Client: The target is a bacterial methylated-DNA-[protein]-cysteine S-methyltransferase DNA binding domain-containing protein.

Target sequence: MLSFKERVYTIVSSIPRGEILTYKQVARLAGGPRAYRAVGNILHRHTVATLPCHRVIRSDGSIGGYQWGKQKKKRLLLKEGVKV

Starting antibody Fv, numbered sequentially along each chain: VH: EVQLLESGGGLVQPGGSLRLSCAASGFTFDVNIMSWVRQAPGKGLEWVSSIIVGVGLTYYADSVKGRFTISRDNSKNTLYLQMNSLRAEDTAVYYCARPYSSDPDYLHALDVWGQGTTVTVSS VL: QAVLTQPASLSASPGASASLTCTLRSGISVGRKSIYWYQQKPGSPPQYLLRYFSDSNKQQGSGVPSRFSGSKDASANAGILLISGLQSEDEADYYCMIAHFLEAVFGGGTKLTVL

Co-folded model of the target and the binder:
């Protein structure tokens, strides 16, 4: 049985280049539909350098926080063809 | 070569149950998404359910939530669909499908399909 | 309210091109979605054709001829499957699909007739 954190990592690792999910969508897919703040905390504090957490944004379309700053997150998304 | 073979279809009365199986060969079962897709006679394709096989996360179309359960047995390399409280509108050919590759950029492409198994729900 | 809308039928001549559309419901932007395309011939399971997100982010299915290609029409909020150099074997049903991770939706399908 995977933990909620492990399920979050699995879902985020599976987001294709050019696509995004919201924190609420990740929370729902991970089995905790109201736990979107926990998703944000998990992704903000992760230590896996290859995890594409920049592909997770807020429900209102704003980019939200990023471990290495919002400008880098925006640049990565634009490089992948996502307009934010 | 990746191959999928469905079985377990048949004729069943409304309210009845069936369990479909999808035997998989030619790939590692632990890292892929597998899906059930159905097609009613003369109609289009309808996604039913998906599982991330390695981690057991499951998702369902609204039309089957609470009635159908997708599951797996890694030791038998087999995907299942338990169908309960069957209705006439569940009558369809049921396909299992998956991506060929575990590459995330390809993960949602349903590239490999079985031949399908027919479920008829008739009173 | 259908999430994806496809015309029920389309006819085209051998050697011509066919442009099959897949229109997304308002509230879902085609610019934010990969559009997956499938071909199905009578009595057979569907076959994956291709995925199109953008010209730099697309994928042809294994063994699928290059005369099948994808694009988008942003003003119509639609994905497009282009089949050039039509052959009689291209007569089939064509389905579009979008996937939001593991949750998927198919269009109603278009029957392409090659006359």
């Amino acid at each position: 049985m995977l933990s909620f954190k492990e399920r979050v990592y699995t879902i985020v690792s599976s987001i294709p280049r050019g696509e995004i999910l919201t924190y609420k969508q990740v929370a729902r897919l991970a089995g905790g539909p109201r736990a979107y703040r926990a998703v944000g905390n998990i992704l903000h504090r992760h230590t896996v350098a290859t995890l594409p957490c920049h592909r997770v944004i807020r429900s209102d379309g704003s980019i939200g926080g990023y471990q290495w700053g919002k400008q880098k997150k925006k640049r990565l998304l634009l490089k992948e063809g996502v307009k934010v | 070569e990746v191959q999928l073979l469905e079985s377990g279809g048949g004729l069943v009365q409304p309210g009845g149950s069936l369990r479909l199986s999808c035997a998989a060969s030619g790939f590692t079962f632990d890292v892929n998404i597998m899906s059930w897709v159905r097609q009613a006679p003369g109609k289009g394709l309808e996604w039913v359910s998906s599982i991330i096989v390695g981690v057991g996360l499951t998702y369902y179309a609204d039309s089957v939530k609470g009635r159908f359960t997708i599951s797996r047995d890694n030791s038998k390399n087999t995907l299942y669909l338990q169908m309960n409280s069957l209705r006439a509108e569940d009558t369809a050919v049921y396909y299992c499908a998956r991506p060929y590759s575990s590459d995330p950029d390809y993960l949602h492409a349903l590239d490999v399909w079985g031949q399908g198994t027919t479920v008829t729900v008739s009173s | 309210q259908a999430v994806l809308t496809q015309p029920a039928s389309l006819s085209a001549s051998p050697g011509a091109s066919a442009s099959l559309t897949c229109t997304l419901r308002s509230g879902i932007s085609v610019g934010r979605k990969s559009i997956y395309w499938y071909q199905q011939k009578p009595g057979s399971p569907p076959q994956y054709l291709l995925r199109y997100f953008s010209d730099s982010n697309k994928q042809q299915g294994s063994g699928v001829p290059s005369r099948f290609s994808g694009s988008k029409d942003a003003s119509a909020n639609a994905g497009i499957l282009l089949i050039s150099g039509l052959q009689s074997e291209d007569e089939a049903d064509y389905y579009c699909m979008i996937a939001h991770f593991l949750e998927a939706v198919f269009g109603g399908g278009t029957k392409l007739t090659v006359l």

Consultant: All structures and binding outcomes discussed here are computed predictions, not measurements.

Client: The first design changes VH tyrosine 59 to asparagine and VH aspartate 105 to asparagine. Tyr59, in CDR-H2, grazes target Ile11 and Leu29; Asp105, in CDR-H3, rests against target Arg17. Stronger binder, weaker binder, or no change?

Consultant: A weaker binder is predicted. No reliable pose emerges, so contacts cannot explain the loss or assign it to either substitution.

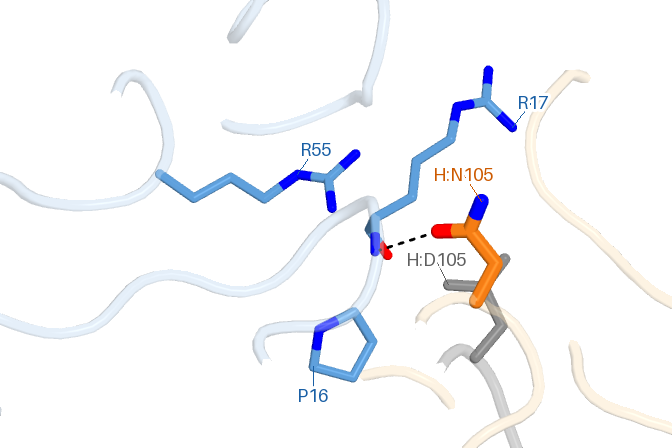
VH aspartate 105 to asparagine, with the old side chain gray, the new one orange, and target Pro16, Arg17 and Arg55 blue. Each close-up shows one of several predicted models, with close polar atoms joined by dashes; a bond that most other predictions lack is treated as absent in the text.

Client: Does VH tyrosine 59 to arginine, replacing that same lightly touching ring, impair binding?

Consultant: No; predicted binding stays about the same. Arginine brushes target Leu29, while VH Leu57 leaves target Arg7. The start remains our reference.

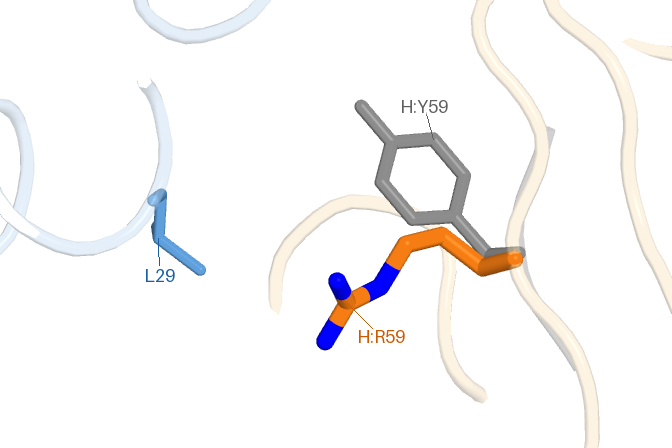
VH tyrosine 59 to arginine, beside target Leu29.

Client: In CDR-H3, VH Leu107 lies against target Ser14. How would leucine 107 to lysine change engagement?

Consultant: It greatly strengthens predicted engagement, and this design becomes the reference. Lysine keeps the packing and adds a hydrogen bond to Ser14. A long side chain with a polar tip probably suits this helical serine better than pure hydrocarbon.

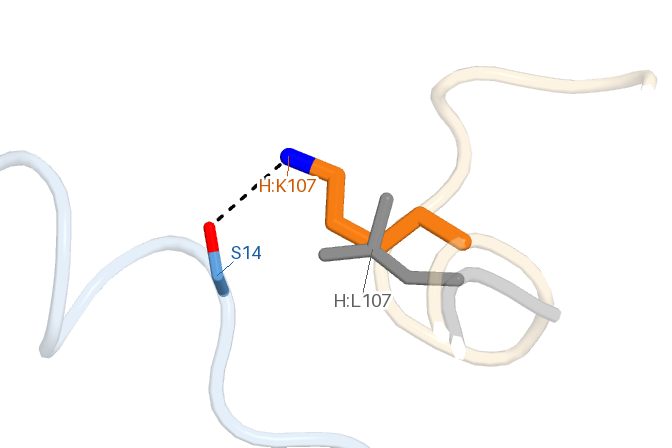
VH leucine 107 to lysine, beside target Ser14.

Client: VH Val55, in CDR-H2, now contacts target Leu2, Arg7 and Thr10, while VH Tyr59 packs against target Leu29 and hydrogen-bonds to its backbone. How does valine 55 to threonine with tyrosine 59 to arginine compare?

Consultant: It falls short of the reference in predicted affinity. Arginine preserves both Leu29 interactions, but threonine retains only Leu2, and VH His108 loses its hydrogen bond to target Ser14. Added polarity at 55 may spoil the packing, though neither substitution is isolated here.

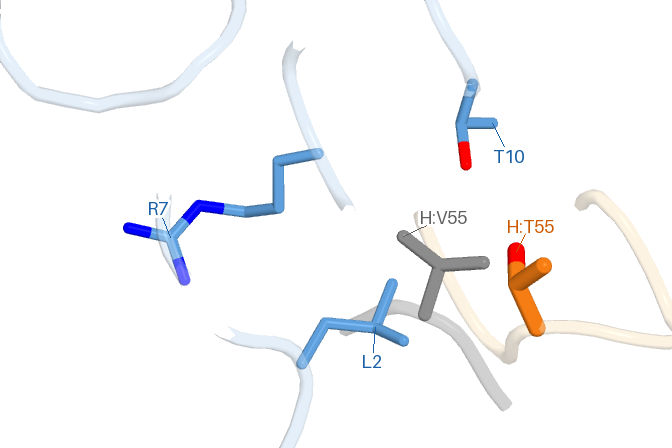
VH valine 55 to threonine, near target Leu2, Arg7 and Thr10.

Client: How's binding affected by VH tyrosine 59 to phenylalanine alone, at that Leu29 contact?

Consultant: Negatively, in the prediction. The ring still meets target Leu29, but the backbone hydrogen bond disappears, suggesting that the hydroxyl contributes.

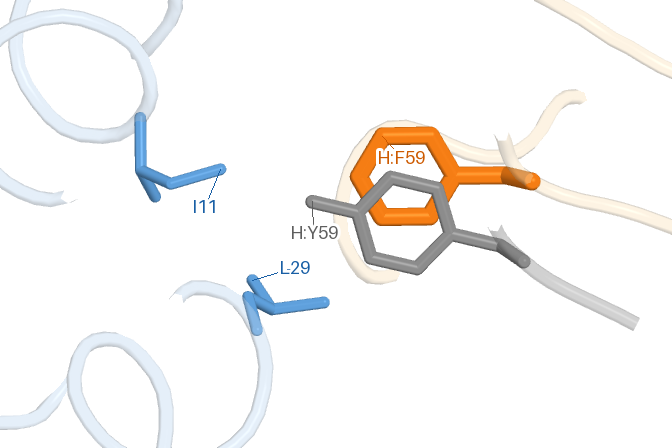
VH tyrosine 59 to phenylalanine, near target Ile11 and Leu29.

Client: VH Gly54, in CDR-H2, skims target Leu2. VL Asn57, in CDR-L2, contacts target Arg17 and hydrogen-bonds to its backbone. With glycine 54 to leucine and asparagine 57 to phenylalanine, do we lose affinity?

Consultant: No, we gain predicted affinity, and both carry forward. Phenylalanine lies against Arg17 without the hydrogen bond; leucine only grazes target Leu2 and Thr10. The pose shifts, bringing VH Pro104 onto target Ser13 and Pro52, and VH Leu57 onto target Leu29. The gain may come from this new seating or from the aromatic ring against arginine.

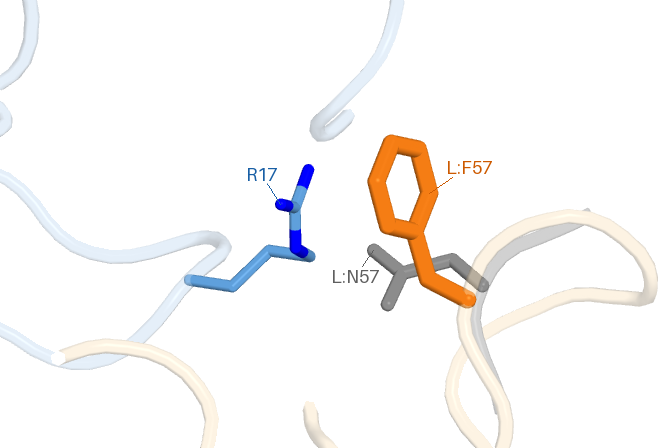
VL asparagine 57 to phenylalanine, beside target Arg17.

Client: Take VH isoleucine 33 to valine, where CDR-H1 brushes target Ser14, with VL phenylalanine 57 to isoleucine, at target Arg17. Stronger, weaker, or unchanged?

Consultant: Much weaker, as modelled. Valine makes no lasting contact. Isoleucine reaches target Arg17 and Glu80, but the pose moves and VH Pro104 leaves target Ser13. Either substitution could be unseating the binder.

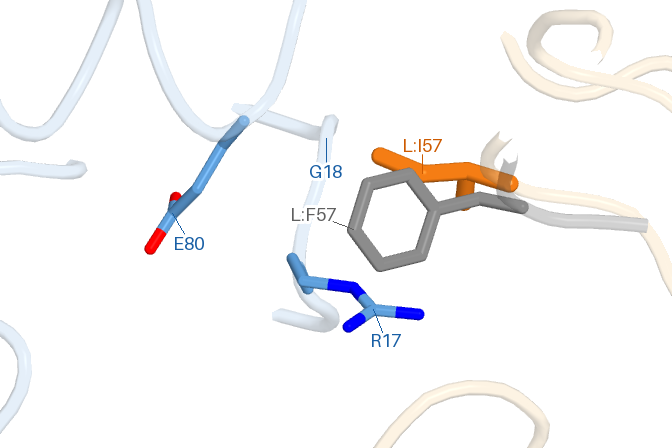
VL phenylalanine 57 to isoleucine, near target Arg17, Gly18 and Glu80.

Client: In the reference, VH Asp105 forms salt bridges with target Arg17 and Arg55, and VH Leu54 skims target Leu2 and Thr10. Does leucine 54 to serine with aspartate 105 to alanine impair binding?

Consultant: Yes, predicted binding is severely impaired, and the binder adopts a different pose. Serine has no stable contact, and alanine merely grazes target Pro16. Losing both salt bridges is a plausible cause.

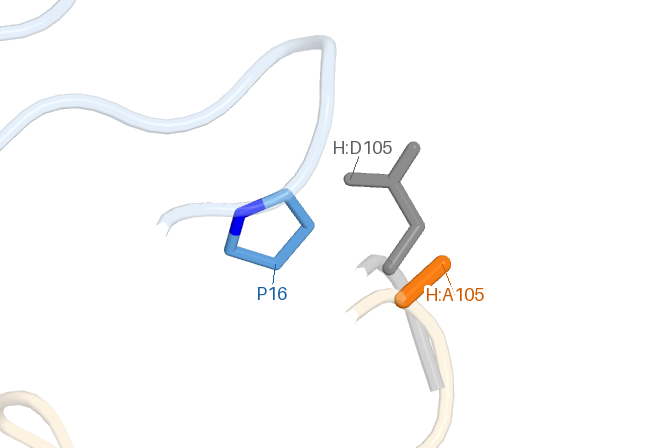
VH aspartate 105 to alanine, beside target Pro16.

Client: VH Lys107 now hydrogen-bonds to target Ser13 and packs against it and Ser14, which VH Ile33 brushes. How would isoleucine 33 to leucine with lysine 107 to serine change engagement?

Consultant: It sharply weakens computed engagement. Leucine finds no steady partner, serine scarcely reaches Ser14, and neighboring VH His108 loses its hold on Ser14. Serine may be too short to replace lysine, though position 33 could also matter.

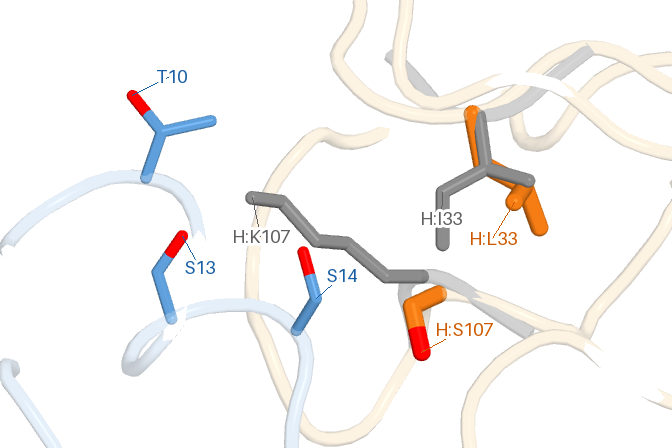
VH lysine 107 to serine and isoleucine 33 to leucine, near target Thr10, Ser13 and Ser14.

Client: VH Pro104 sits against target Ser13 and Pro52, next to the salt-bridging VH Asp105. How does proline 104 to glutamine with aspartate 105 to threonine compare?

Consultant: Its expected affinity falls far short of the reference. Glutamine only skims Ser13, and threonine makes no lasting contact. CDR-H3 probably suffers from losing packing and charge pairing together.

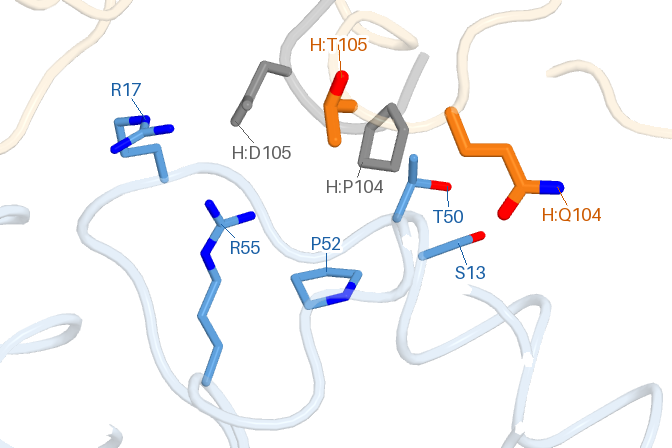
VH proline 104 to glutamine and aspartate 105 to threonine, near target Ser13, Arg17, Thr50, Pro52 and Arg55.

Client: VL Phe53, in CDR-L2, covers target Arg17, Gly18 and Glu80. How's binding affected by phenylalanine 53 to threonine, plus VH aspartate 105 to lysine at the salt bridges?

Consultant: Very negatively, by prediction. The pose shifts, threonine keeps only Gly18, and lysine just brushes target Pro16 and Arg17. Repulsion from the target's arginines and the missing ring may both contribute.

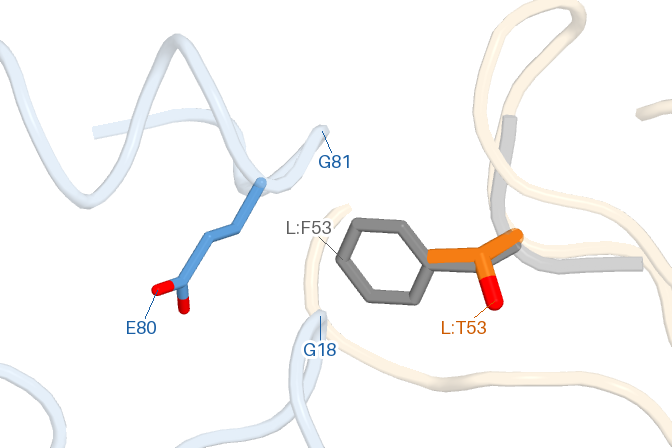
VL phenylalanine 53 to threonine, near target Gly18, Glu80 and Gly81.

Client: If we change two partners of target Arg17, VH aspartate 105 to serine and VL phenylalanine 57 to isoleucine, do we lose affinity?

Consultant: Yes, predicted affinity falls steeply. Isoleucine contacts target Arg17 and Glu80, but the salt bridges vanish, and VH Pro104 leaves target Ser13 and Pro52 as the pose shifts. A hydroxyl seems a poor substitute for the negative charge, though its effect is not isolated.

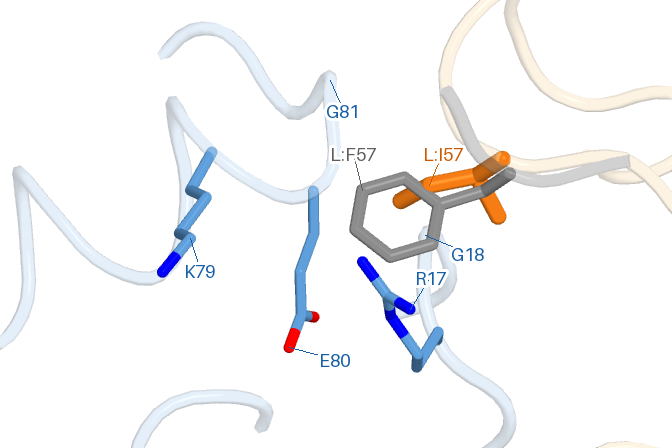
VL phenylalanine 57 to isoleucine, among target Arg17, Gly18, Lys79, Glu80 and Gly81.

Client: Consider VH leucine 54 to glycine, at the light contact with target Leu2 and Thr10, and VL phenylalanine 57 to valine, at target Arg17. Stronger, weaker, or unchanged?

Consultant: A far weaker binder is predicted. Glycine has no stable contact, while valine meets target Arg17 and Glu80. The binder shifts, taking VH Leu57 off target Leu29 and VH Pro104 off target Ser13. One or both larger side chains probably support the reference pose.

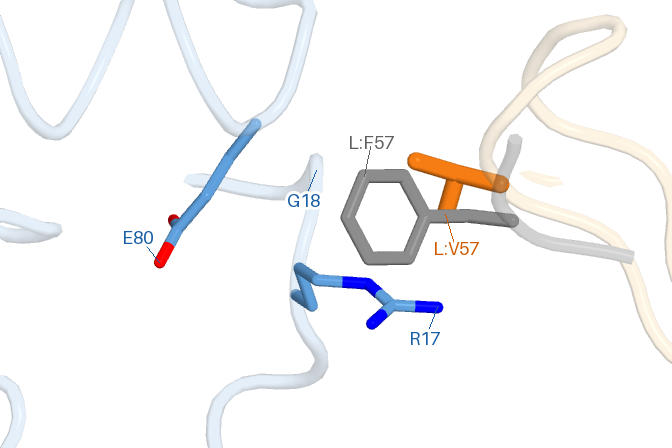
VL phenylalanine 57 to valine, near target Arg17, Gly18 and Glu80.

Client: VH His108 hydrogen-bonds to the backbone of target Ser14 and rests on Ser14 and Pro16. Does histidine 108 to arginine, with the salt-bridging VH aspartate 105 to tryptophan, impair binding?

Consultant: Yes, modelled binding is heavily impaired. Two bulkier residues might crowd CDR-H3, but there is no dependable pose to confirm that.

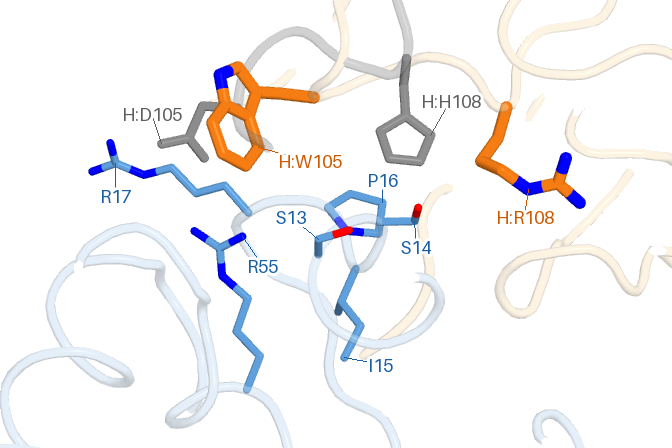
VH aspartate 105 to tryptophan and histidine 108 to arginine, near target Ser13 through Arg17 and Arg55.

Client: VL Lys33, in CDR-L1, forms a salt bridge with target Glu19. How would lysine 33 to asparagine, with VL phenylalanine 57 to valine at target Arg17, change engagement?

Consultant: It greatly weakens predicted engagement. Valine still touches Arg17, but the Glu19 bridge is gone, and VH Val55 slips off target Arg7 and Thr10 in a shifted pose. The lost charge, the lost ring or both could be responsible.

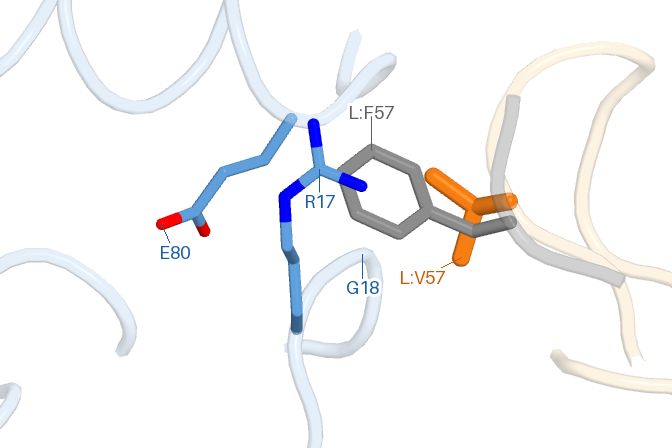
VL phenylalanine 57 to valine, beside target Arg17, Gly18 and Glu80.

Client: VH Asp103, in CDR-H3, has no consistent target contact; VL His100, in CDR-L3, packs against and hydrogen-bonds to target Glu19. With aspartate 103 to glutamate and histidine 100 to arginine, do we lose affinity?

Consultant: No, predicted affinity rises, and both are kept. Glutamate just reaches target Thr50, arginine only brushes Glu19, and VH Asp105 adds packing against target Arg17. Positive charge near Glu19 might help, but the contacts do not clearly explain the gain.

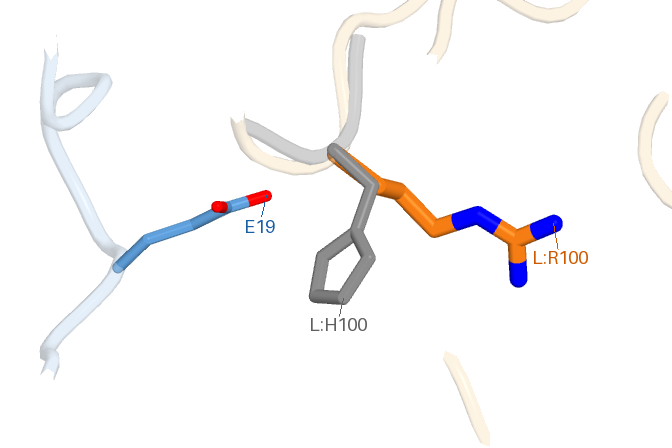
VL histidine 100 to arginine, beside target Glu19.

Client: Which design is best overall?

Consultant: That last one, predicted to bind far better than the start. It carries VH Leu54, Glu103 and Lys107, with VL Phe57 and Arg100.

Its sequence: VH: EVQLLESGGGLVQPGGSLRLSCAASGFTFDVNIMSWVRQAPGKGLEWVSSIIVLVGLTYYADSVKGRFTISRDNSKNTLYLQMNSLRAEDTAVYYCARPYSSEPDYKHALDVWGQGTTVTVSS VL: QAVLTQPASLSASPGASASLTCTLRSGISVGRKSIYWYQQKPGSPPQYLLRYFSDSFKQQGSGVPSRFSGSKDASANAGILLISGLQSEDEADYYCMIARFLEAVFGGGTKLTVL

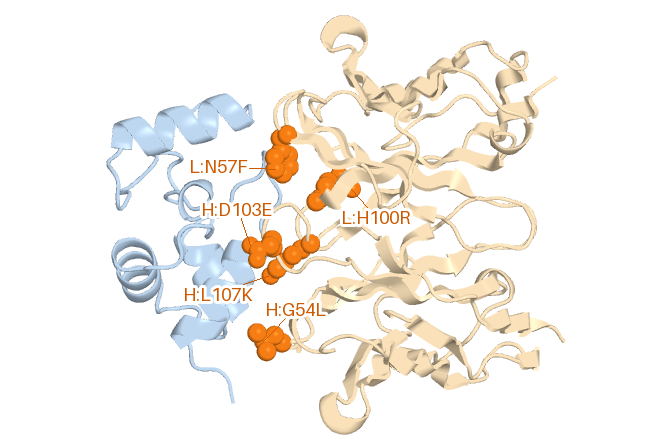
The final complex, with the target pale blue, the binder pale orange, and side chains that differ from the start as orange spheres.

Client: What does this target want from a binder?

Consultant: In CDR-H3, the predictions favor a long hydrogen-bond donor, VH Lys107, at target Ser13 and Ser14; this is the only gain traced to a single substitution. They also favor acidic VH Asp105 against target Arg17 and Arg55, with VH Pro104 for packing and VH His108 for the Ser14 backbone.

Around target Arg17 they favor aromatic VL Phe53 and Phe57, and at target Glu19, positive VL Lys33. Hydrophobic VH Val55 covers target Arg7 and Thr10, while VH Leu57 and VL Phe101 meet target Leu29.

They disfavor removing the VH Tyr59 hydroxyl, at least in the earlier pose. They also argue against neutralizing or reversing the charge at VH 105, shortening VH 107, or replacing the VL rings with small branched residues, although those lessons rest on paired substitutions.